# Side-Chain Changes in a Minibinder against a Microbacteriaceae DNA Mismatch Repair Protein

The target is a DNA mismatch repair protein from Microbacteriaceae; the sequence shown may be a single domain of it. Proteins of this class help correct errors left by DNA replication. The binder is a 73-residue minibinder with three helices. Structures and effects alike are computed by a structure prediction model, and none has been tested by experiment.

Target sequence: MAYGSTLIRSQAAPLGITAPGLSFVPVRDGLWRVTTPAGAILGHIERSESGAEHGQRFTARALLSDGVHYSGLGEFGDAQTAAECFR

Starting binder sequence: MSEKAKRLARRYARIAVKDYKENGVASKEKLDELAETLSEAFKQGMLPYAVEKNEGKSDEFKEEFKKAVKELL

Folding the sequences together gives this model.
Amino acid sequence: MAYGSTLIRSQAAPLGITAPGLSFVPVRDGLWRVTTPAGAILGHIERSESGAEHGQRFTARALLSDGVHYSGLGEFGDAQTAAECFR
Amino acid sequence: MSEKAKRLARRYARIAVKDYKENGVASKEKLDELAETLSEAFKQGMLPYAVEKNEGKSDEFKEEFKKAVKELL
């Protein structure tokens, strides 16, 4: 049941940041795939509520060379910082 | 240690320190975890800019990262 001025859309929201050479494709709420402009997958960024005073945390994970598994690059306090791991 | 490895270690140190200064969520434990995580990724050639496995250089990467964090804080 969607409301507002637009048609019903995916419930995944854009990450809301800009980083040169990267695109952030919503996969689901709190999960964005990080890609090159050509669409090559670099990894993903996941938002979580850590329960700390700071609220949201963003975990960056890189896609491994096998094209299937991911490795963590760190957890950060904002999405822009997590995105810098891929630049 | 190679200049590429030094640049990567210092780049990630700037990312970590920026996060600490702007968000205030870093702790000694988190910084130690990050140093281990990044050095393992560097060792395995899994950092986005690491083009090869660097098993013999991962300790040097980790120490350069830790050194740069101290310098930037």

The site on the target combines several surfaces. A mostly nonpolar patch includes A62, L64 and L73, with S71 beside it. F76 and C85 offer further contact area, and the chain end at F86 and R87 exposes backbone. Charge is mixed: R57 is positive, while E75, D78 and E84 are negative.

In the starting design, helix 1 of the binder supplies R11, Y12, I15, K18, D19, E22 and N23, which face target residues from F76 to R87. On helix 2, the binder's K30 pairs with target E75 and its L38 packs against target L73. In the loop that follows, the binder's Y49 hydrogen-bonds to the backbone of target F86. Each candidate below is compared with the incumbent, the best design up to that point.

## 1. M to I at position 46

According to the structural model, M to I at position 46 increases binding to the target. This loop residue of the binder starts as a methionine that only grazes target A62 and L64. The isoleucine settles against L64. A compact, branched nonpolar side chain probably suits this nonpolar neighbour better. The change is carried forward, and I46 joins the incumbent.

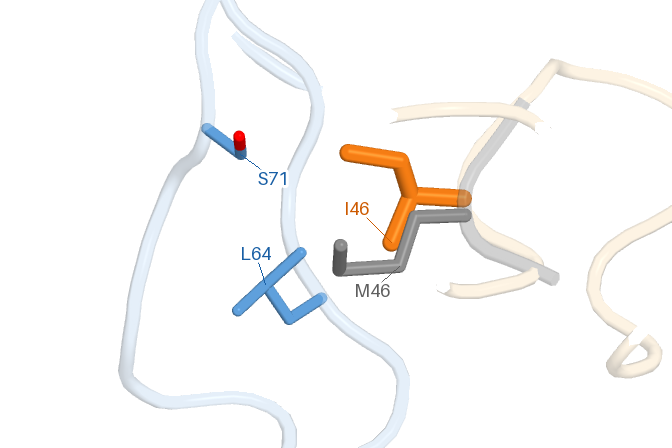
Close-up of M to I at position 46 near target L64 and S71, with the old side chain gray, the new one orange and the target's residues blue. The close-ups each come from a single predicted structure, whose polar contacts are dashed; the discussion ignores those that don't recur across predictions.

## 2. I to Y at position 46, A to Q at position 50

I to Y at position 46 with A to Q at position 50 in the binder: likely a better binder than the incumbent. I46 packs on target L64 alone, whereas Y46 reaches both L64 and S71. The larger aromatic ring plausibly covers more of the patch. Position 50, also in the loop, has no steady target contact before or after, and the binder's P48 newly packs on target A62. The two changes are not separated, so neither takes sole credit. Both are carried forward.

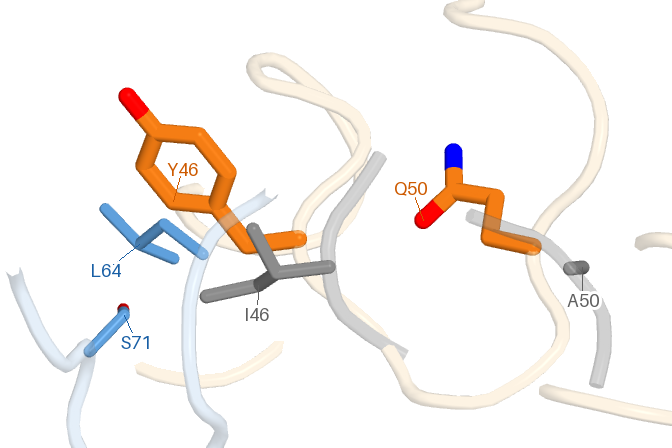
Close-up of I to Y at position 46 and A to Q at position 50, with target L64 and S71.

## 3. L to K at position 38

Model output for L to K at position 38: severely impaired binding to the target. In the incumbent, L38 on helix 2 of the binder packs on target L73. With lysine, the model no longer places the complex confidently, so no new contact can be read. A charged side chain is probably a poor replacement for leucine against a nonpolar residue. The incumbent keeps L38.

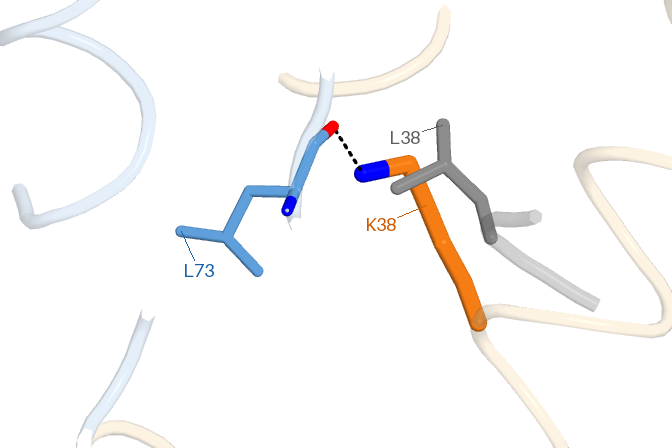
Close-up of L to K at position 38, with target L73.

## 4. D to A at position 19, N to A at position 23, L to A at position 34

The effect of D to A at position 19, N to A at position 23 and L to A at position 34 on binding, judged against the incumbent, is a large predicted reduction. On helix 1 of the binder, D19 packs on target F76 and T81 and hydrogen-bonds to the backbone of G77, although it sits near the like-charged D78. N23 packs on G77 and hydrogen-bonds to D78. On helix 2, L34 makes only light contact with L73, G74 and F76. Alanine's short, nonpolar side chain cannot supply the lost hydrogen bonds, a likely contributor. The model gives no reliable placement for the candidate, and the three changes cannot be ranked. The incumbent stands.

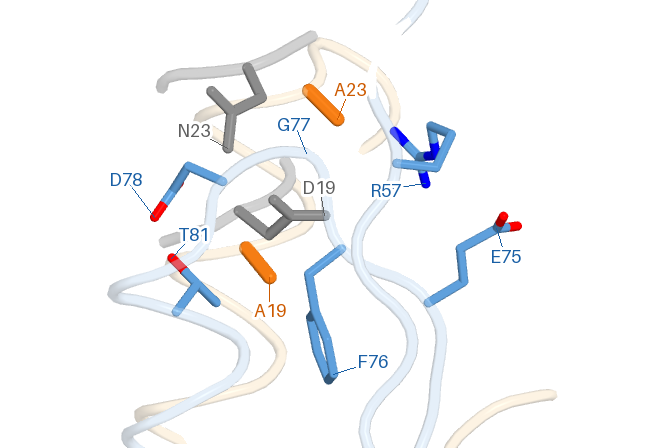
Close-up of D to A at position 19 and N to A at position 23, with target R57, E75, F76, G77, D78 and T81.

## 5. D to S at position 19, E to T at position 22, Y to R at position 46

According to the structural model, D to S at position 19, E to T at position 22 and Y to R at position 46 together sharply decrease binding to the target. Two of these remove negative charge from the binder near target D78, where E22 offers no other contact. The third replaces the aromatic ring that packs on L64 and S71 with a charged chain, which may suit that patch poorly. The predicted pose is too uncertain to show what the new residues do, and the shares of the loss remain unknown. None of the changes is kept.

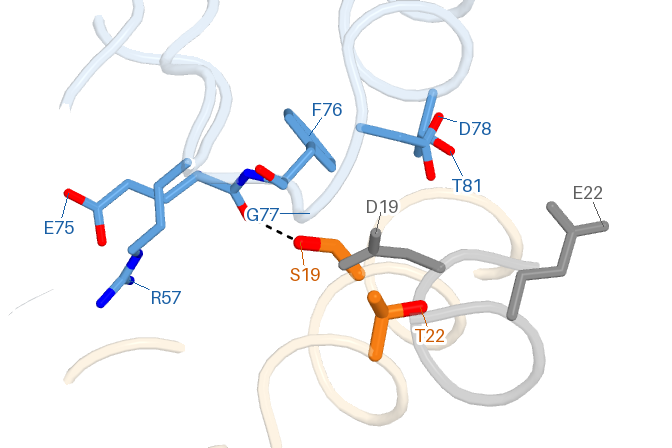
Close-up of D to S at position 19 and E to T at position 22, with target R57, E75, F76, G77, D78 and T81.

## 6. R to W at position 11

R to W at position 11 in the binder: likely on par with the incumbent. R11, on helix 1, hydrogen-bonds to the backbone of target E84 and R87 and packs on R87. W11 keeps the bond to E84 and the packing on R87 but loses the bond to the R87 backbone. Elsewhere, the binder's Y49 gains packing on target L42. The retained contacts, with that gain, may offset the lost bond. The incumbent retains R11.

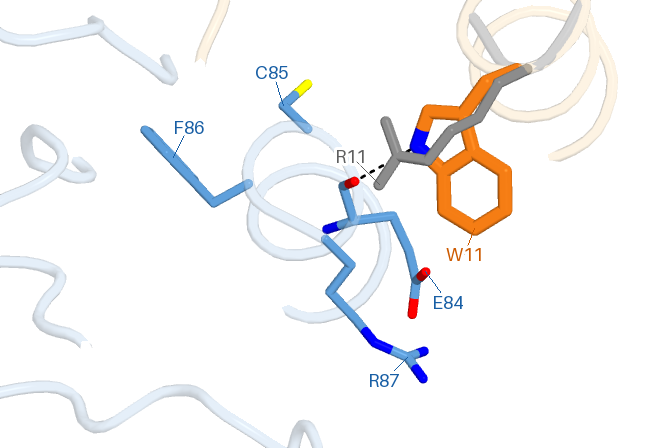
Close-up of R to W at position 11, with target E84, C85, F86 and R87.

## 7. Y to F at position 12, L to Y at position 38, Y to M at position 46, Y to L at position 49

Model output for Y to F at position 12, L to Y at position 38, Y to M at position 46 and Y to L at position 49: severely impaired binding to the target. Y12 and Y49 of the binder hydrogen-bond to the backbone of target C85 and F86, respectively, and both also pack there. Phenylalanine and leucine have no polar side-chain group to make those bonds, which probably contributes. Changes at 38 and 46 also alter the contacts with L73 and with L64 and S71. With no dependable pose, the four effects cannot be separated. The incumbent is unchanged.

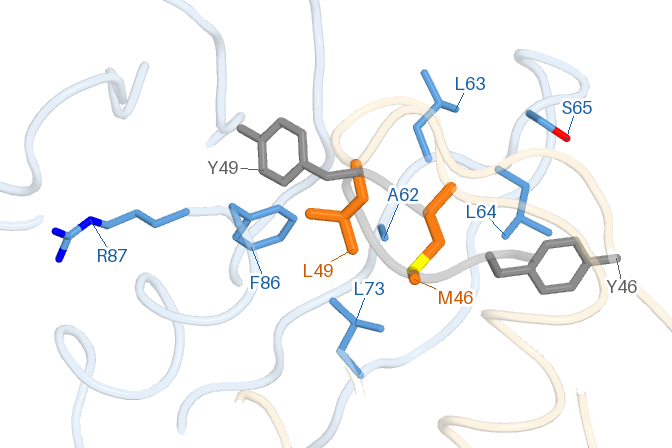
Close-up of Y to M at position 46 and Y to L at position 49, with target A62, L63, L64, S65, L73, F86 and R87.

## 8. R to W at position 11, K to R at position 18, P to R at position 48

The effect of R to W at position 11, K to R at position 18 and P to R at position 48 on binding, judged against the incumbent, is a predicted reduction. W11 now only packs on target R87. R18 trades a hydrogen bond to T81 for packing on Q80. R48 gives up P48's packing on A62, L73 and F86, instead packing on R87 and bonding to its backbone. The binder's Y49 also loses its contacts with F86. Placing another positive charge near R87 may be unfavourable. Since tryptophan at 11 is predicted to be neutral alone, the loss likely involves the other changes or their combination. All three are dropped.

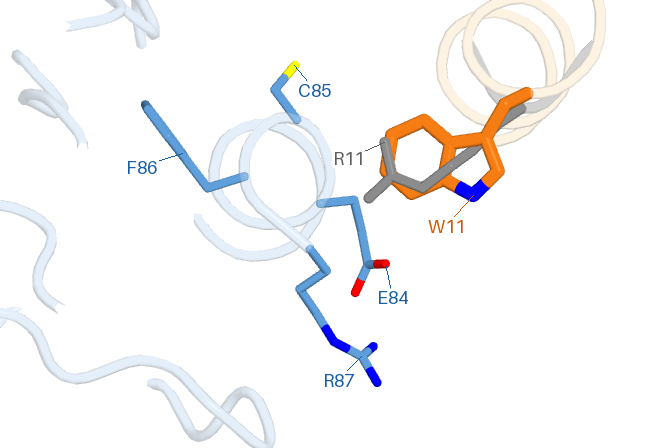
Close-up of R to W at position 11, with target E84, C85, F86 and R87.

## 9. D to L at position 19, A to R at position 41, Y to F at position 46, L to F at position 47

According to the structural model, D to L at position 19, A to R at position 41, Y to F at position 46 and L to F at position 47 together sharply decrease binding to the target. Leucine at 19 cannot replace D19's hydrogen bond to the G77 backbone, a plausible part of the loss. A41, on helix 2 of the binder, has no steady target contact, and L47 only brushes L73. The model does not settle on a trustworthy complex, so the new contacts are unknown. The incumbent carries on without these changes.

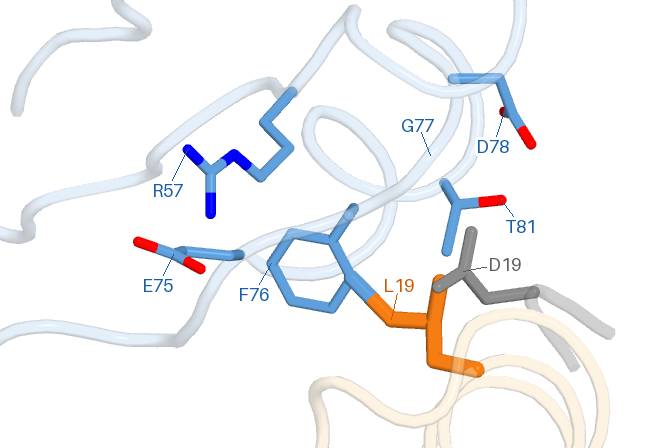
Close-up of D to L at position 19, with target R57, E75, F76, G77, D78 and T81.

## 10. T to A at position 37, L to R at position 38, Y to F at position 46

T to A at position 37, L to R at position 38 and Y to F at position 46 in the binder: likely a much poorer binder than the incumbent. L38 is the binder's packing partner for target L73, while T37 lightly touches G72 and L73. Arginine at 38 again sets a charge against a nonpolar residue, which fits the large predicted loss from lysine there. The other two changes may also contribute, and the pose is unreliable. None is adopted.

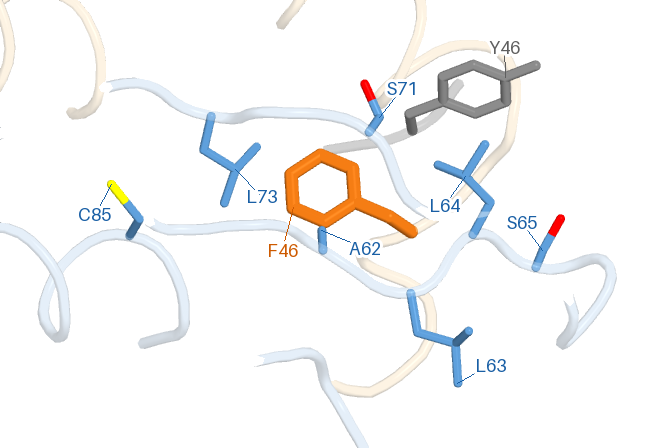
Close-up of Y to F at position 46, with target A62, L63, L64, S65, S71, L73 and C85.

## 11. I to V at position 15, K to S at position 18, T to S at position 37, A to M at position 41

Model output for I to V at position 15, K to S at position 18, T to S at position 37 and A to M at position 41: severely impaired binding to the target. I15 of the binder packs on target F76 and E84, and K18 hydrogen-bonds to T81. Valine is smaller than isoleucine and serine much shorter than lysine, so lost reach on helix 1 may matter. No confident complex is available to test that, nor is any one change isolated. The incumbent remains in place.

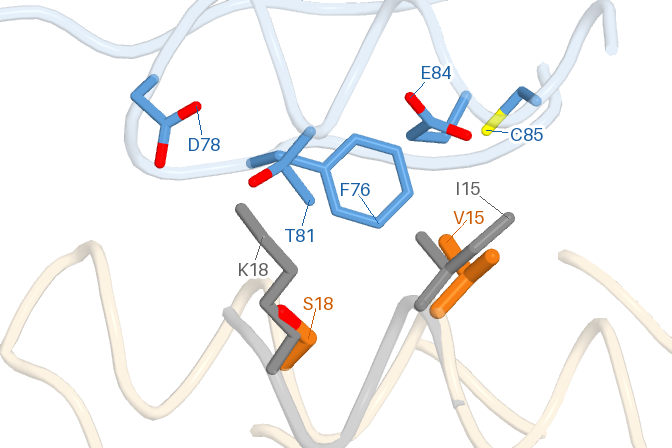
Close-up of I to V at position 15 and K to S at position 18, with the variant laid onto the earlier design's pose and target F76, D78, T81, E84 and C85 drawn.

## 12. L to F at position 47

The effect of L to F at position 47 on binding, judged against the incumbent, is a predicted reduction. The binder's L47 scarcely meets target L73, whereas F47 packs on it. That local gain coincides with Y49 losing its packing on F86. The bulkier ring may disturb its loop neighbour, so the added contact does not pay for itself. L47 stays.

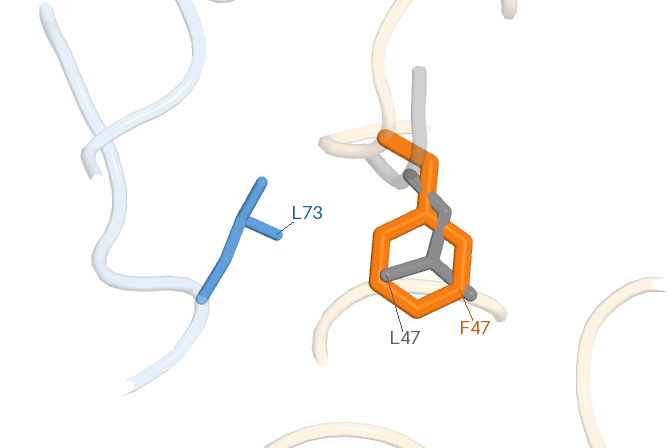
Close-up of L to F at position 47, with target L73.

## 13. K to E at position 30, L to F at position 31, K to Y at position 66

According to the structural model, K to E at position 30, L to F at position 31 and K to Y at position 66 together increase binding to the target. In the incumbent, none of the three binder positions has a steady target contact. E30, on helix 2, now lightly touches target R57, and their opposite charges may help. F31 and Y66 still touch nothing on the target, so their share is unexplained. All three changes enter the incumbent.

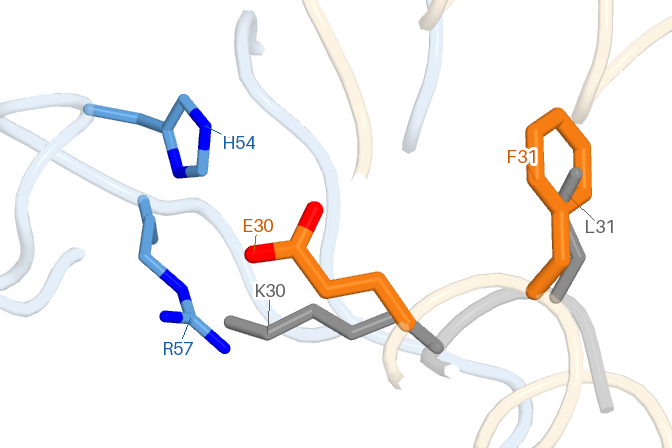
Close-up of K to E at position 30 and L to F at position 31, with target H54 and R57.

## 14. E to K at position 30, Q to E at position 44, Y to L at position 46, Y to F at position 66

E to K at position 30, Q to E at position 44, Y to L at position 46 and Y to F at position 66 in the binder: likely a poorer binder than the incumbent. K30 places a positive charge near target R57, a probable penalty. L46 still packs on L64 and S71, as Y46 does, so the listed contacts show no loss there. Positions 44 and 66 have no steady target contact. The individual contributions stay unresolved, and the incumbent is retained.

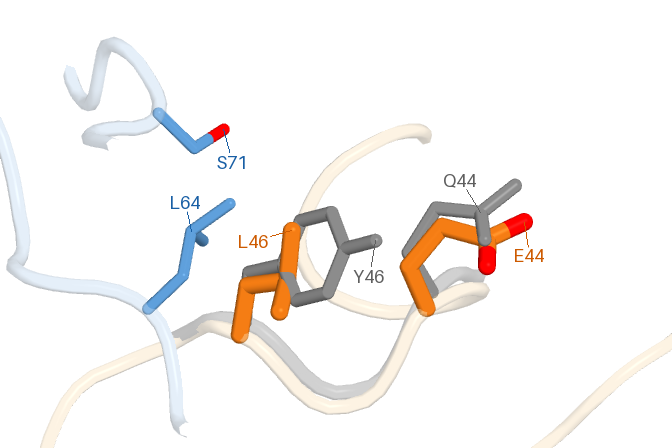
Close-up of Y to L at position 46 and Q to E at position 44, with target L64 and S71.

## 15. E to L at position 30, L to P at position 38, Y to E at position 46

Model output for E to L at position 30, L to P at position 38 and Y to E at position 46: severely impaired binding to the target. Proline commonly disrupts helices, and position 38 lies within helix 2 of the binder, so this may be one cause. The set also removes the charge facing target R57 and puts a charge where Y46 packs on L64 and S71. The model offers no firm pose, and the causes cannot be divided. Nothing is carried over.

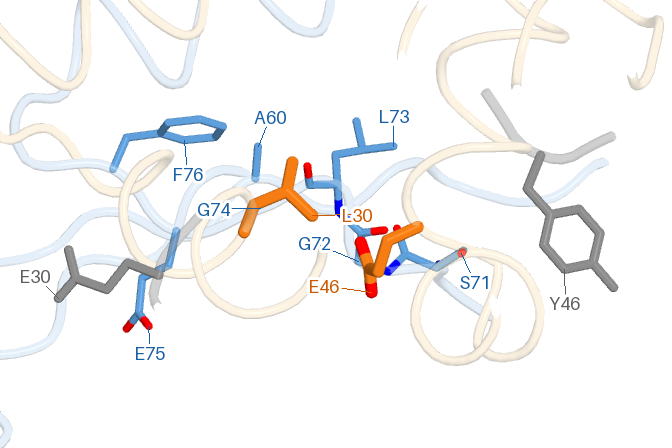
Close-up of Y to E at position 46 and E to L at position 30, with the variant laid onto the earlier design's pose and target A60, S71, G72, L73, G74, E75 and F76 drawn.

## 16. E to N at position 22

The effect of E to N at position 22 on binding, judged against the incumbent, is predicted to be neutral. The binder's E22 lies near the like-charged target D78. Uncharged N22 removes that clash of charge and lightly touches D78 and T81, but K18 loses its hydrogen bond to T81. These shifts may cancel. The incumbent keeps E22.

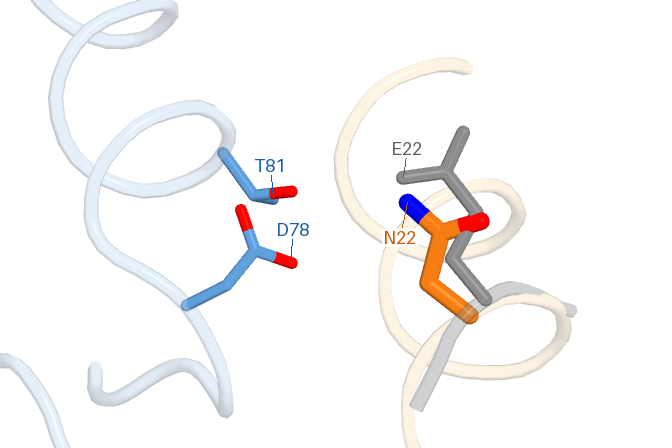
Close-up of E to N at position 22, with target D78 and T81.

## 17. E to D at position 60

According to the structural model, E to D at position 60 leaves binding to the target unaffected. This helix 3 residue of the binder has no steady target contact with either side chain, and the negative charge is preserved. A neutral result is unsurprising for so small a change away from the interface. E60 remains in the incumbent.

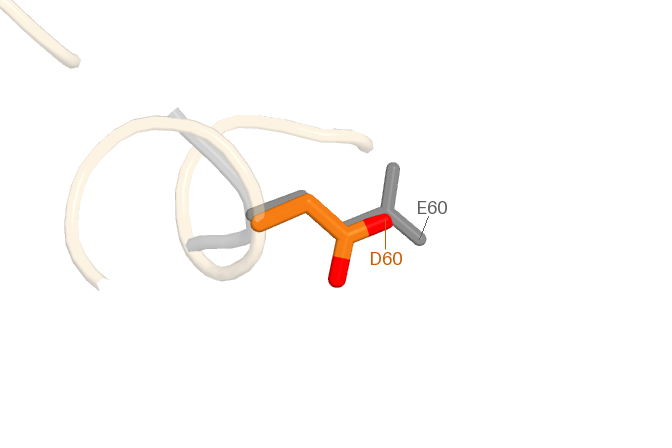
Close-up of E to D at position 60, with no target residue close enough to be drawn.

## 18. D to N at position 19, E to N at position 22, S to A at position 39, K to S at position 57

D to N at position 19, E to N at position 22, S to A at position 39 and K to S at position 57 in the binder: likely a better binder than the incumbent. N19 keeps D19's packing on target F76 and T81 and its bond to the G77 backbone, without the like charge near D78. That relief may help. K18 exchanges its bond to T81 for a salt bridge with E84, and E30 forms one with R57. Positions 39 and 57 have no steady target contact. Asparagine at 22 is predicted to be neutral alone, but the rest are not isolated. All four changes are carried forward.

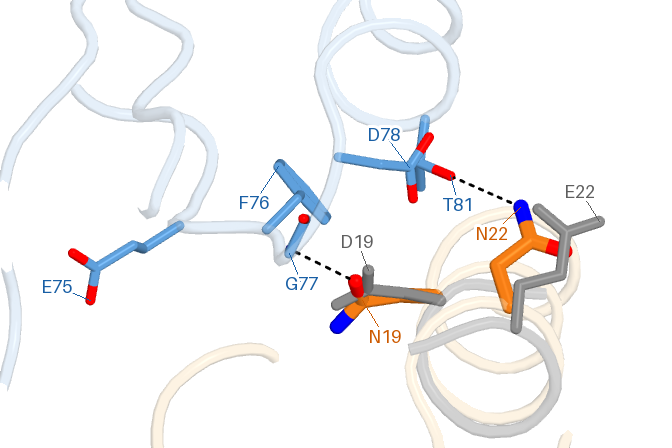
Close-up of D to N at position 19 and E to N at position 22, with target E75, F76, G77, D78 and T81.

## The final design

The last candidate is the best overall and is predicted to bind far better than the starting design. It differs from the start at positions 19, 22, 30, 31, 39, 46, 50, 57 and 66, and the model places its interface confidently.

Final binder sequence: MSEKAKRLARRYARIAVKNYKNNGVASKEEFDELAETLAEAFKQGYLPYQVEKNEGSSDEFKEEFYKAVKELL

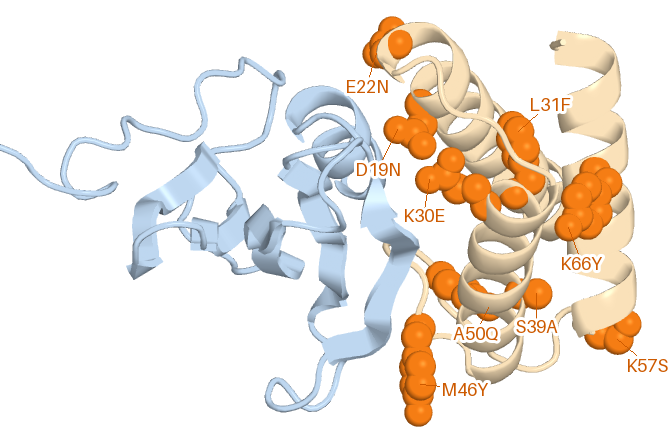
The whole final complex, with the target pale blue, the binder pale orange and the side chains that differ from the start shown as orange spheres.

## What this target wants from a binder

The predictions favor a nonpolar anchor at binder position 38, facing target L73. Leucine serves there; lysine alone causes a large predicted loss, and arginine, tyrosine and proline appear only in sets that fare far worse. At position 46, tyrosine covers L64 and S71 in the best design. Isoleucine improves on methionine, but the step to tyrosine comes with a second change, and every later replacement is tested in company. Contact alone is no guarantee: phenylalanine at 47 gains packing on L73 yet loses overall.

On helix 1, position 19 appears to need a polar side chain that can reach the G77 backbone, and asparagine does so without adding negative charge near D78. Nearby N23 contacts G77 and D78, while I15 packs on F76, E84 and C85. Tyrosines at 12 and 49 join aromatic packing to hydrogen bonds with the target's backbone. Their replacements are tested only together, so the value of each remains uncertain. Position 11 tolerates arginine or tryptophan.

Charge should complement the target: a negative side chain at 30 suits R57, and a positive one at 18 can pair with E84. The predictions advise against charge facing L73, like charges near R57 or D78, and bulk in the loop that disturbs Y49. Changes away from the interface can accompany gains, but the contacts do not explain their role.